Fitting a nanobody to a Schistosoma EF-hand protein

A helical surface that mixes leucine, isoleucine and valine with lysine and arginine poses a chemical problem. A binder has to cover the oily side chains while leaving the nearby charges in contact with water or a suitable partner. Here that surface belonged to an EF-hand domain-containing protein from Schistosoma, possibly one domain of it, and the binder was a 123-residue nanobody.

Target sequence: MSNKEALIRLFHKLDESGDGIISCDELYSGLSKAGVSSTVIKKIMDRLDLNGDGKVTFSEYEIAIGINNN

Starting nanobody: QVQLVESGGGLVQAGGSLRLSCAASGSDLSDYNLGWYRQAPGKERELVAAINPVGTTNYADSVKGRFTISRDNAKNTVYLQMNSLKPEDTAVYYCNFAHLLLLFLGLGEDGYWGKGTPVTVSS

Here is the predicted structure of the unmutated complex.
């Protein structure tokens, strides 16, 4: 419940459009509001965007942070 | 930019209590993991306690039952209540605020760290 639920809530919070995809703009906007520096946001994006297309699907998010326990 | 202000340290006799506070300004930190670390002279910095956004806590074995971490999201503040203090608890205590994504992507070192507050427990 604890970390997995918090990370799922976080995805939906960042996905302001609600389309199941966090855009580059949504990620930068959301993390910047949370006080994360732009340099660190770039590191986060590089690790989340597994296919390099500038978008983070829920599937990519789950894989990158390990909430599926594969 | 997040600025961290630690307080509550000092000198205390063994068996005594201290309450550490670490307040952050500037941003909504509700999705942050908050924690306390300590470093004694000549030793590696070690985790003391952490609390995640939903209130789940984790403690070092050496402090379980004596220390309690808590958070107040409205104030962006983490607390460490330290009871039954021992000379072995003597260290500089650092608060750490790390966004959940930093932790789970292996970027925890890029979070925010306090400057440290010394705690000395005398016998």
């Amino acid at each position: 419940m604890s970390n997995k639920e918090a990370l799922i809530r976080l995805f939906h919070k960042l996905d302001e459009s609600g389309d199941g995809i966090i855009s580059c703009d949504e990620l930068y906007s959301g993390l910047s509001k949370a006080g994360v520096s732009s340099t660190v946001i770039k590191k986060i994006m590089d690790r989340l965007d597994l296919n390099g297309d500038g978008k983070v699907t829920f599937s990519e998010y789950e894989i990158a942070i390990g909430i599926n326990n594969n | 930019q997040v600025q961290l202000v630690e307080s509550g340290g000092g000198l205390v006799q063994a068996g005594g209590s201290l309450r550490l506070s670490c307040a952050a300004s500037g941003s909504d930190l509700s999705d942050y993991n908050l924690g306390w670390y300590r470093q004694a002279p000549g030793k590696e910095r070690e985790l003391v306690a952490a609390i995640n956004p939903v209130g789940t806590t984790n403690y070092a074995d050496s402090v379980k039952g004596r220390f309690t971490i808590s958070r107040d999201n409205a104030k962006n503040t983490v607390y460490l209540q330290m009871n039954s203090l021992k000379p072995e608890d003597t260290a500089v205590y650092y608060c750490n605020f790390a966004h959940l994504l930093l932790l789970f992507l292996g970027l925890g070192e890029d979070g925010y760290w306090g400057k440290g507050t010394p705690v000395t427990v005398s016998s």

Every structure and binding effect described here was predicted by computation, not measured. Residues are numbered sequentially along each chain, without an antibody numbering scheme. In the starting model, the nanobody's CDR3 loop lay across the target's helices, with further contacts from CDR1 and CDR2. Each round made substitutions in the best design so far and was compared with it.

Round 1. The substitutions were D28→N + S30→D + N52→T + T56→I. In CDR1, D28 grazed target K13, K33 and A34, and S30 grazed K13. In CDR2, N52 hydrogen-bonded to target N3 and T56 rested on target S2. Scoring the variant suggested essentially unchanged binding, and it was not kept. N28 and I56 made only glancing contacts, while D30 and T52 made no lasting ones. Either these contacts mattered little or the effects cancelled.

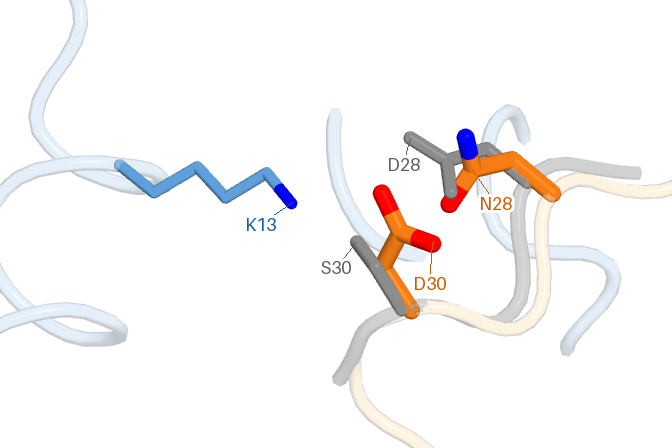
D28→N and S30→D near target K13, with old side chains in gray, new ones in orange and target residues in blue. The close-ups each come from a single predicted structure, whose polar contacts are dashed; the text goes by what most predictions agree on, which may be fewer bonds.

Round 2. L103→R changed a CDR3 leucine that had no stable contact with the target. The predicted outcome was no real change in binding, so leucine stayed. R103 merely brushed target N3, and binder L100 picked up target L10. Position 103 probably faced mostly solvent, where a charge is easily accommodated.

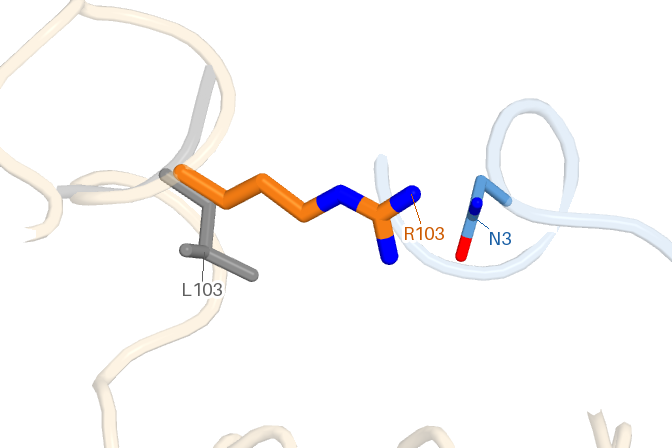
L103→R with target N3.

Round 3. D31→K reversed the charge of a CDR1 residue that lay against target L10 and formed a salt bridge with target K13. The modelled grip loosened sharply, and the substitution was discarded. The variant could not be placed reliably on the target. A likely cause was that an attraction to K13 had become a repulsion between two lysines.

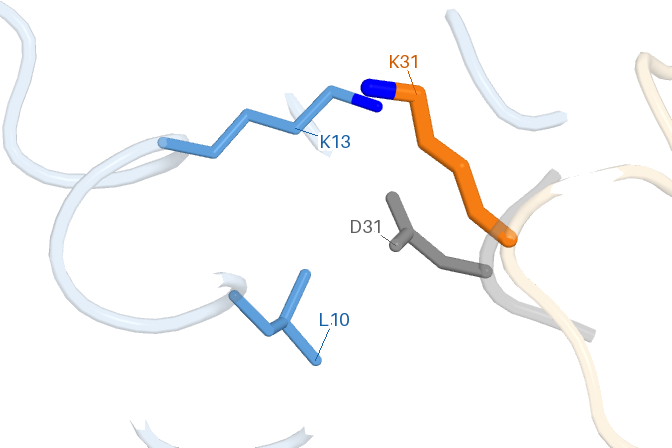
D31→K overlaid on the earlier pose, with target L10 and K13.

Round 4. This round combined D31→E + L100→N + F104→G + L105→Y. Besides D31, the K13 partner, it changed three CDR3 residues: L100 touched target A6 and L7, F104 touched target N3, L7 and I65, and L105 nestled among target I44, R47, L48, A64 and I65. The calculation suggested far poorer binding, with no dependable pose, and the set was dropped. Glutamate preserved the charge at 31, so disrupted hydrophobic packing seemed the likelier cause, though no single substitution could be blamed.

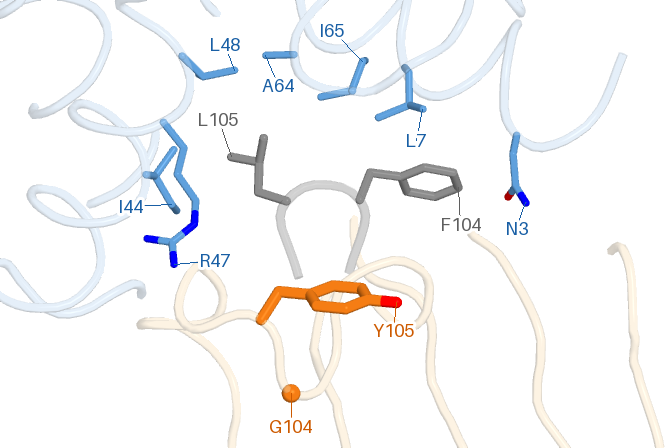
L105→Y and F104→G overlaid on the earlier pose, with target N3, L7, I44, R47, L48, A64 and I65.

Round 5. Next came Y32→I + L101→Y + L105→Y + L107→E. Y32 leaned on target A34 and hydrogen-bonded to its backbone. L101 sat among target L10, L31, I44 and Y61, L105 occupied the neighbouring patch, and L107 lay along target K43, I44 and R47. The outcome was a large predicted loss of binding, and none was retained. No convincing complex emerged. Two tyrosines may have crowded spaces suited to leucine, but the lost hydrogen bond and added charge could also have contributed.

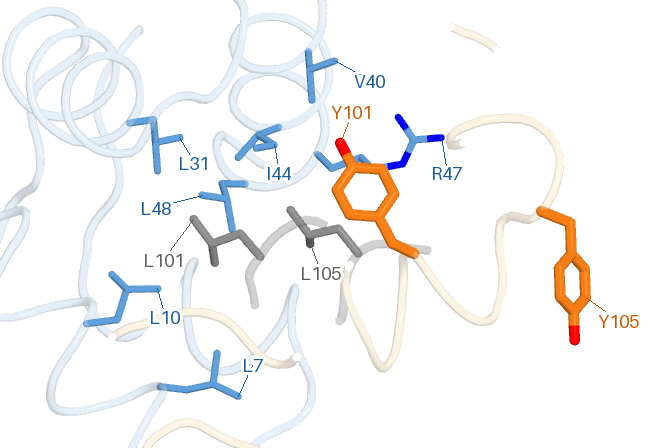
L101→Y and L105→Y overlaid on the earlier pose, with target L7, L10, L31, V40, I44, R47 and L48.

Round 6. S27→F enlarged a CDR1 serine that rested against target A34. The computed grip became much weaker, so serine remained. The model no longer settled on a trustworthy binding position, perhaps because a phenyl ring needed more room than this spot offered.

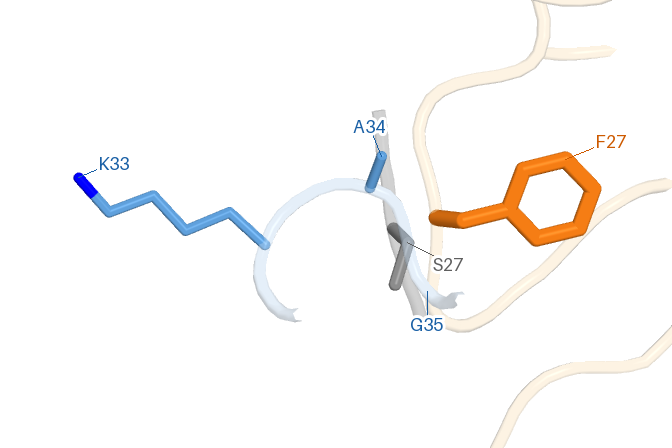
S27→F overlaid on the earlier pose, with target K33, A34 and G35.

Round 7. G111→A added a methyl group to a CDR3 position with no persistent target contact. Scoring it predicted better binding, and the variant became the best design so far. A111 had no persistent contact either, so contacts did not explain the gain. Alanine allows fewer backbone conformations than glycine and may have steadied the loop.

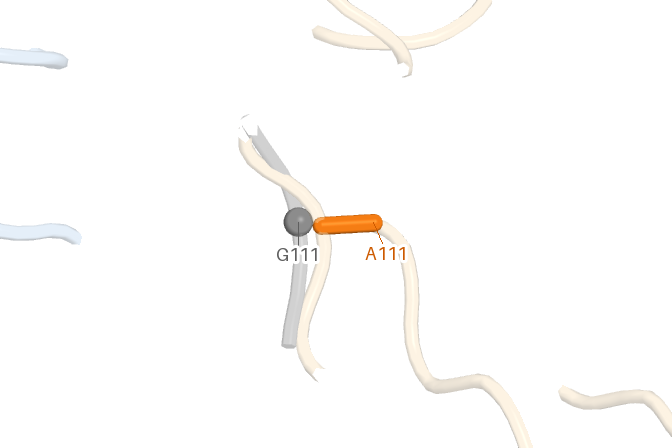
G111→A, with no target residue close enough to be drawn.

Round 8. F104→R put a charged side chain in place of the CDR3 ring that touched target N3, L7 and I65. The computed outcome was a large loss of binding, and it was set aside. R104 still lay against L7 and I65 and hydrogen-bonded to the I65 backbone, but the N3 contact went, as did binder H99's contact with target L10. In this setting, the new bond apparently did not make up for the lost packing.

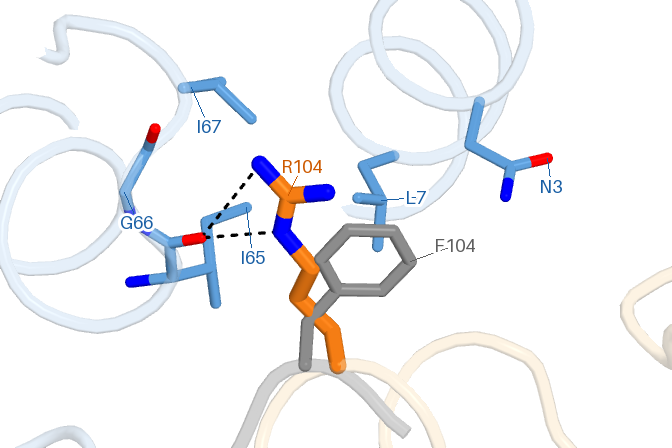
F104→R with target N3, L7, I65, G66 and I67.

Round 9. L105→F altered the CDR3 leucine that touched target I44, R47, L48, A64 and I65 and used its backbone to hydrogen-bond to R47. The predicted grip slackened greatly, and leucine was kept. F105 retained only the packing on R47 and L48. Binder L101 gained target L7, but other contacts disappeared, including binder L102's with target I44 and a salt bridge between binder D28 and target K13. Being hydrophobic was evidently not enough, and the flat ring probably fitted less well than a branched chain.

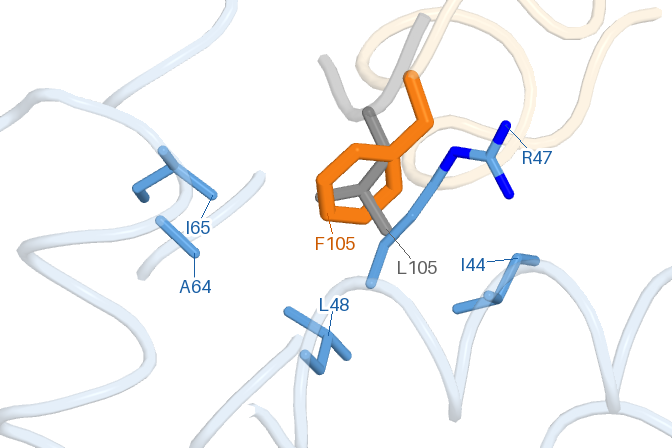
L105→F with target I44, R47, L48, A64 and I65.

Round 10. Y112→Q replaced the CDR3 tyrosine that hydrogen-bonded to the backbone of target G35. The calculation pointed to much poorer binding, and the change went no further. Q112 made no lasting contact. Binder D110 gained packing on target K43, while binder P53 and T56 lost target A6 and S2, respectively. Glutamine can donate hydrogen bonds, but it probably lacked the reach and rigidity to make this one.

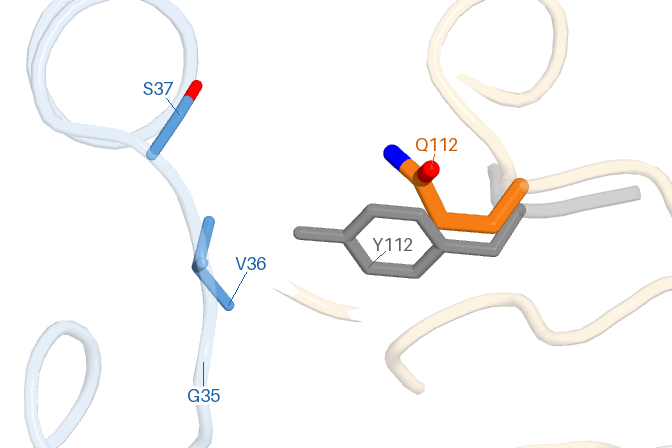
Y112→Q with target G35, V36 and S37.

Round 11. N52→R lengthened the CDR2 residue that hydrogen-bonded to target N3. The outcome was a predicted loss of binding, so it was not adopted. R52 lay against N3 without the hydrogen bond. Binder V54 gained target M1, but P53 and V54 lost target A6, and T56 lost target S2. The long, charged side chain may have nudged CDR2 off the start of the helix.

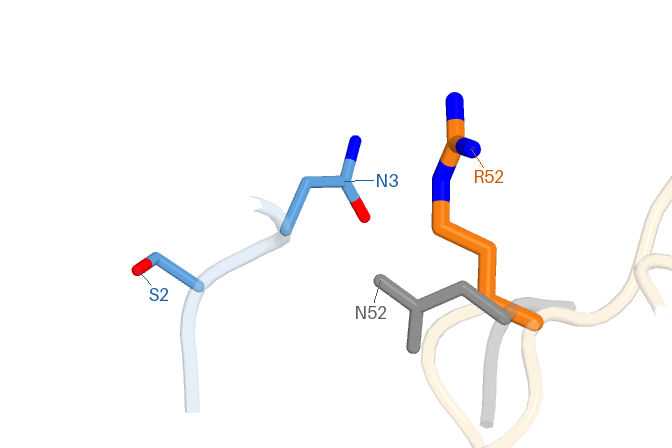
N52→R with target S2 and N3.

Round 12. The substitutions were S27→Q + V54→Q + L101→V + F104→V. S27 touched target A34, V54 touched target S2 and A6, L101 sat among target L10, L31, I44 and Y61, and F104 covered target N3, L7 and I65. The modelled grip weakened drastically, leaving no reliable pose, and the set was abandoned. The shorter valines may have left gaps, or Q27 may have been too large, but these effects could not be separated.

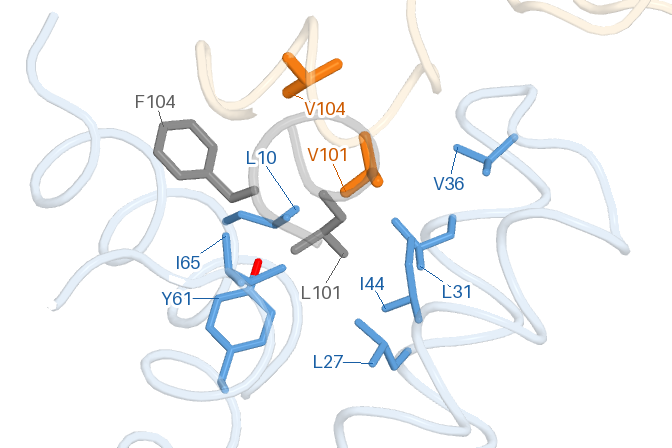
L101→V and F104→V with target L10, L27, L31, V36, I44, Y61 and I65.

Round 13. L100→M exchanged the CDR3 leucine on target A6 and L7 for an unbranched side chain. Scoring suggested stronger predicted binding, making this the best design so far, with A111 still in place. M100 kept L7 and touched target N3 instead of A6. Methionine's flexibility may have let it follow the helix surface more closely while staying hydrophobic.

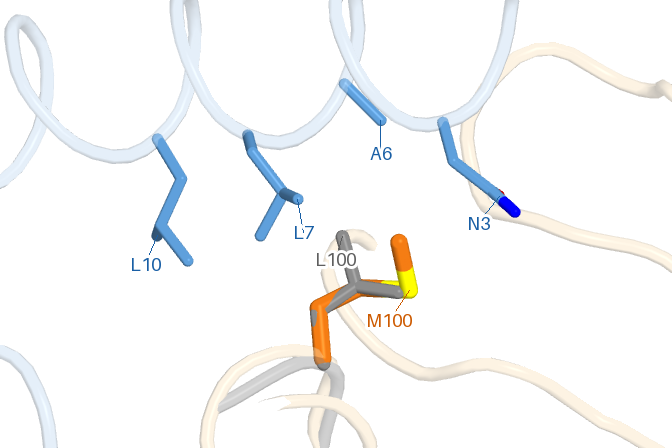
L100→M with target N3, A6, L7 and L10.

Round 14. F104→R was tried again, now alongside M100, with the ring still touching target N3, L7 and I65. The computed outcome was a loss of binding, milder than in round 8, and phenylalanine stayed. R104 again packed on L7 and I65 and bonded to the I65 backbone. Binder M100 gained target A6 and L10, which may have softened the loss. However, binder S30 lost a hydrogen bond to target K13, and binder P53 and V54 lost A6.

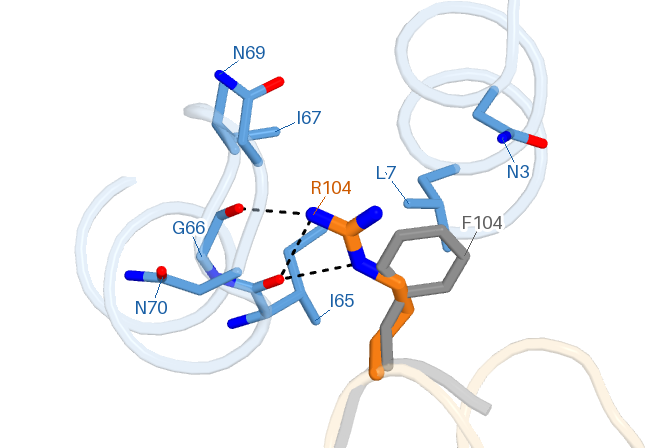
F104→R with target N3, L7, I65, G66, I67, N69 and N70.

Round 15. This round combined L29→S + N52→Y + F104→R + G108→A. L29 in CDR1 skimmed target A34, N52 bonded to target N3, F104 touched target N3, L7 and I65, and G108 in CDR3 had no regular contact. The predicted grip tightened, and all four entered the best design so far. R104 kept L7 and I65 but now hydrogen-bonded to the backbone of target G66 and N69. Y52 only grazed N3, and S29 and A108 made no steady contacts. Binder V54 gained target M1 and M100 gained target A6 and L10, while D28 and S30 lost their bonds to target K13 and D31 lost L10. Since F104→R alone had been unfavorable, its companions may have helped it find better partners, but none could be credited individually.

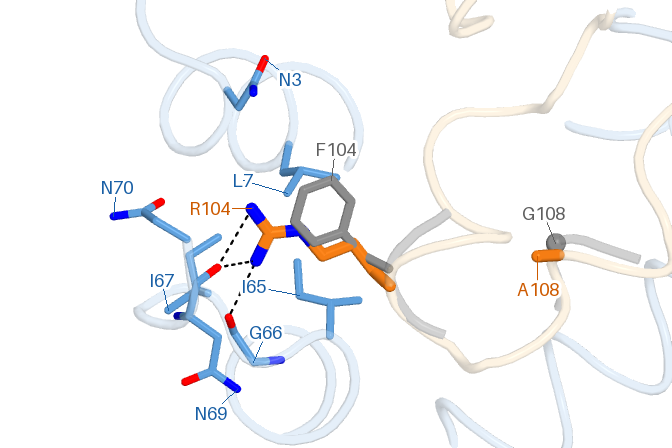
F104→R and G108→A with target N3, L7, I65, G66, I67, N69 and N70.

Round 16. L105→Q put a polar side chain of similar size among target I44, R47, L48, A64 and I65. The calculation suggested far weaker binding, and the substitution was rejected. No credible pose was found. Burying an amide against this largely hydrophobic patch would probably cost hydrogen bonds to water without replacing them.

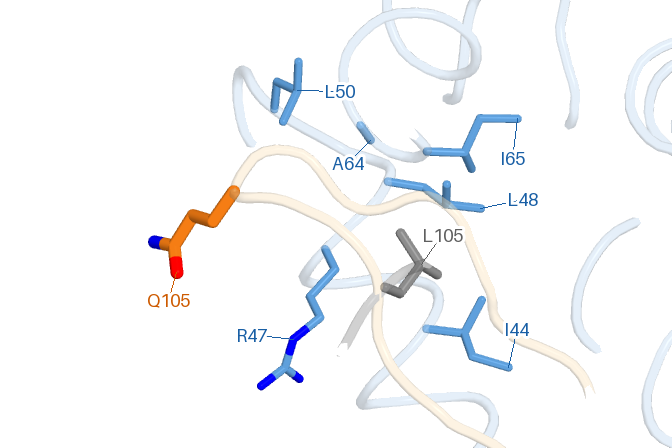
L105→Q overlaid on the earlier pose, with target I44, R47, L48, L50, A64 and I65.

Round 17. R104→W replaced the arginine that packed on target L7 and I65 and bonded to the backbone of target G66 and N69. The predicted outcome was a loss of binding, so arginine remained. W104 preserved the packing but neither hydrogen bond, suggesting that a large ring could not substitute for those polar contacts.

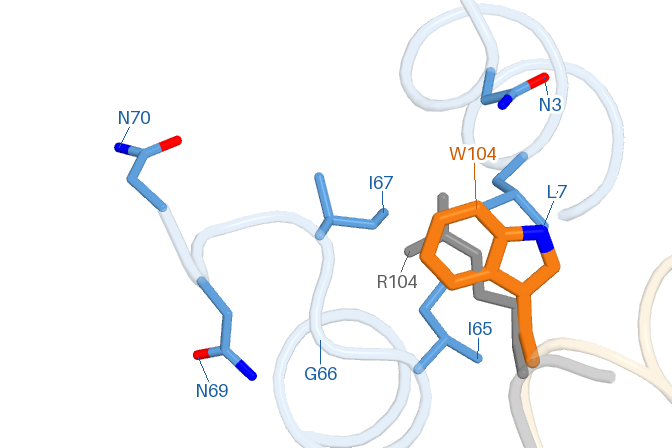
R104→W with target N3, L7, I65, G66, I67, N69 and N70.

Round 18. R104→L put an aliphatic side chain in place of the same arginine, with its packing on target L7 and I65 and bonds to G66 and N69. The computed grip loosened, and the change was not kept. Like tryptophan, L104 held L7 and I65 but lost both bonds. In this design, arginine's advantage probably lay in pairing a hydrocarbon stem with a hydrogen-bonding tip.

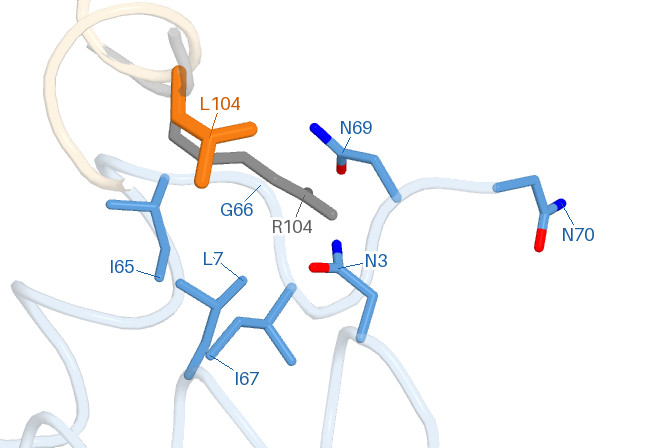
R104→L with target N3, L7, I65, G66, I67, N69 and N70.

The best design overall came from round 15 and carried L29→S + N52→Y + L100→M + F104→R + G108→A + G111→A. It was predicted to bind far better than the starting nanobody, and its interface was modelled with confidence.

Final nanobody: QVQLVESGGGLVQAGGSLRLSCAASGSDSSDYNLGWYRQAPGKERELVAAIYPVGTTNYADSVKGRFTISRDNAKNTVYLQMNSLKPEDTAVYYCNFAHMLLLRLGLAEDAYWGKGTPVTVSS

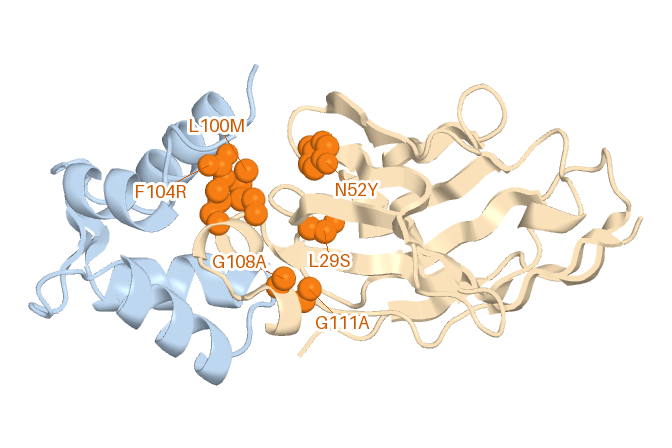
The whole final complex, with the target in pale blue, the binder in pale orange and side chains that differ from the start as orange spheres.

For this target, the predictions favor a well-fitted hydrophobic CDR3 with polar contacts around it. The clearest preference is for leucine at binder position 105, among target I44, R47, L48, A64 and I65. Methionine suits position 100, against target A6, L7 and L10. Binder H99, L101, L102 and L107 complete the packing, though none was tested alone. Arginine at 104 is favored only in the final setting, where it reaches the backbone of target G66 and N69. Alanine is preferred to glycine at 111, despite making no steady contact.

Around the edge, the models favor an acidic residue at binder position 31 for target K13 and tyrosine at 112 for the target G35 backbone. They also retain binder Y32's hydrogen bond to target A34 and binder D110's salt bridge with target K43. They argue against a positive charge at 31, a bulky ring at 27, arginine at 52, glutamine at 112, and an aromatic or polar replacement for L105.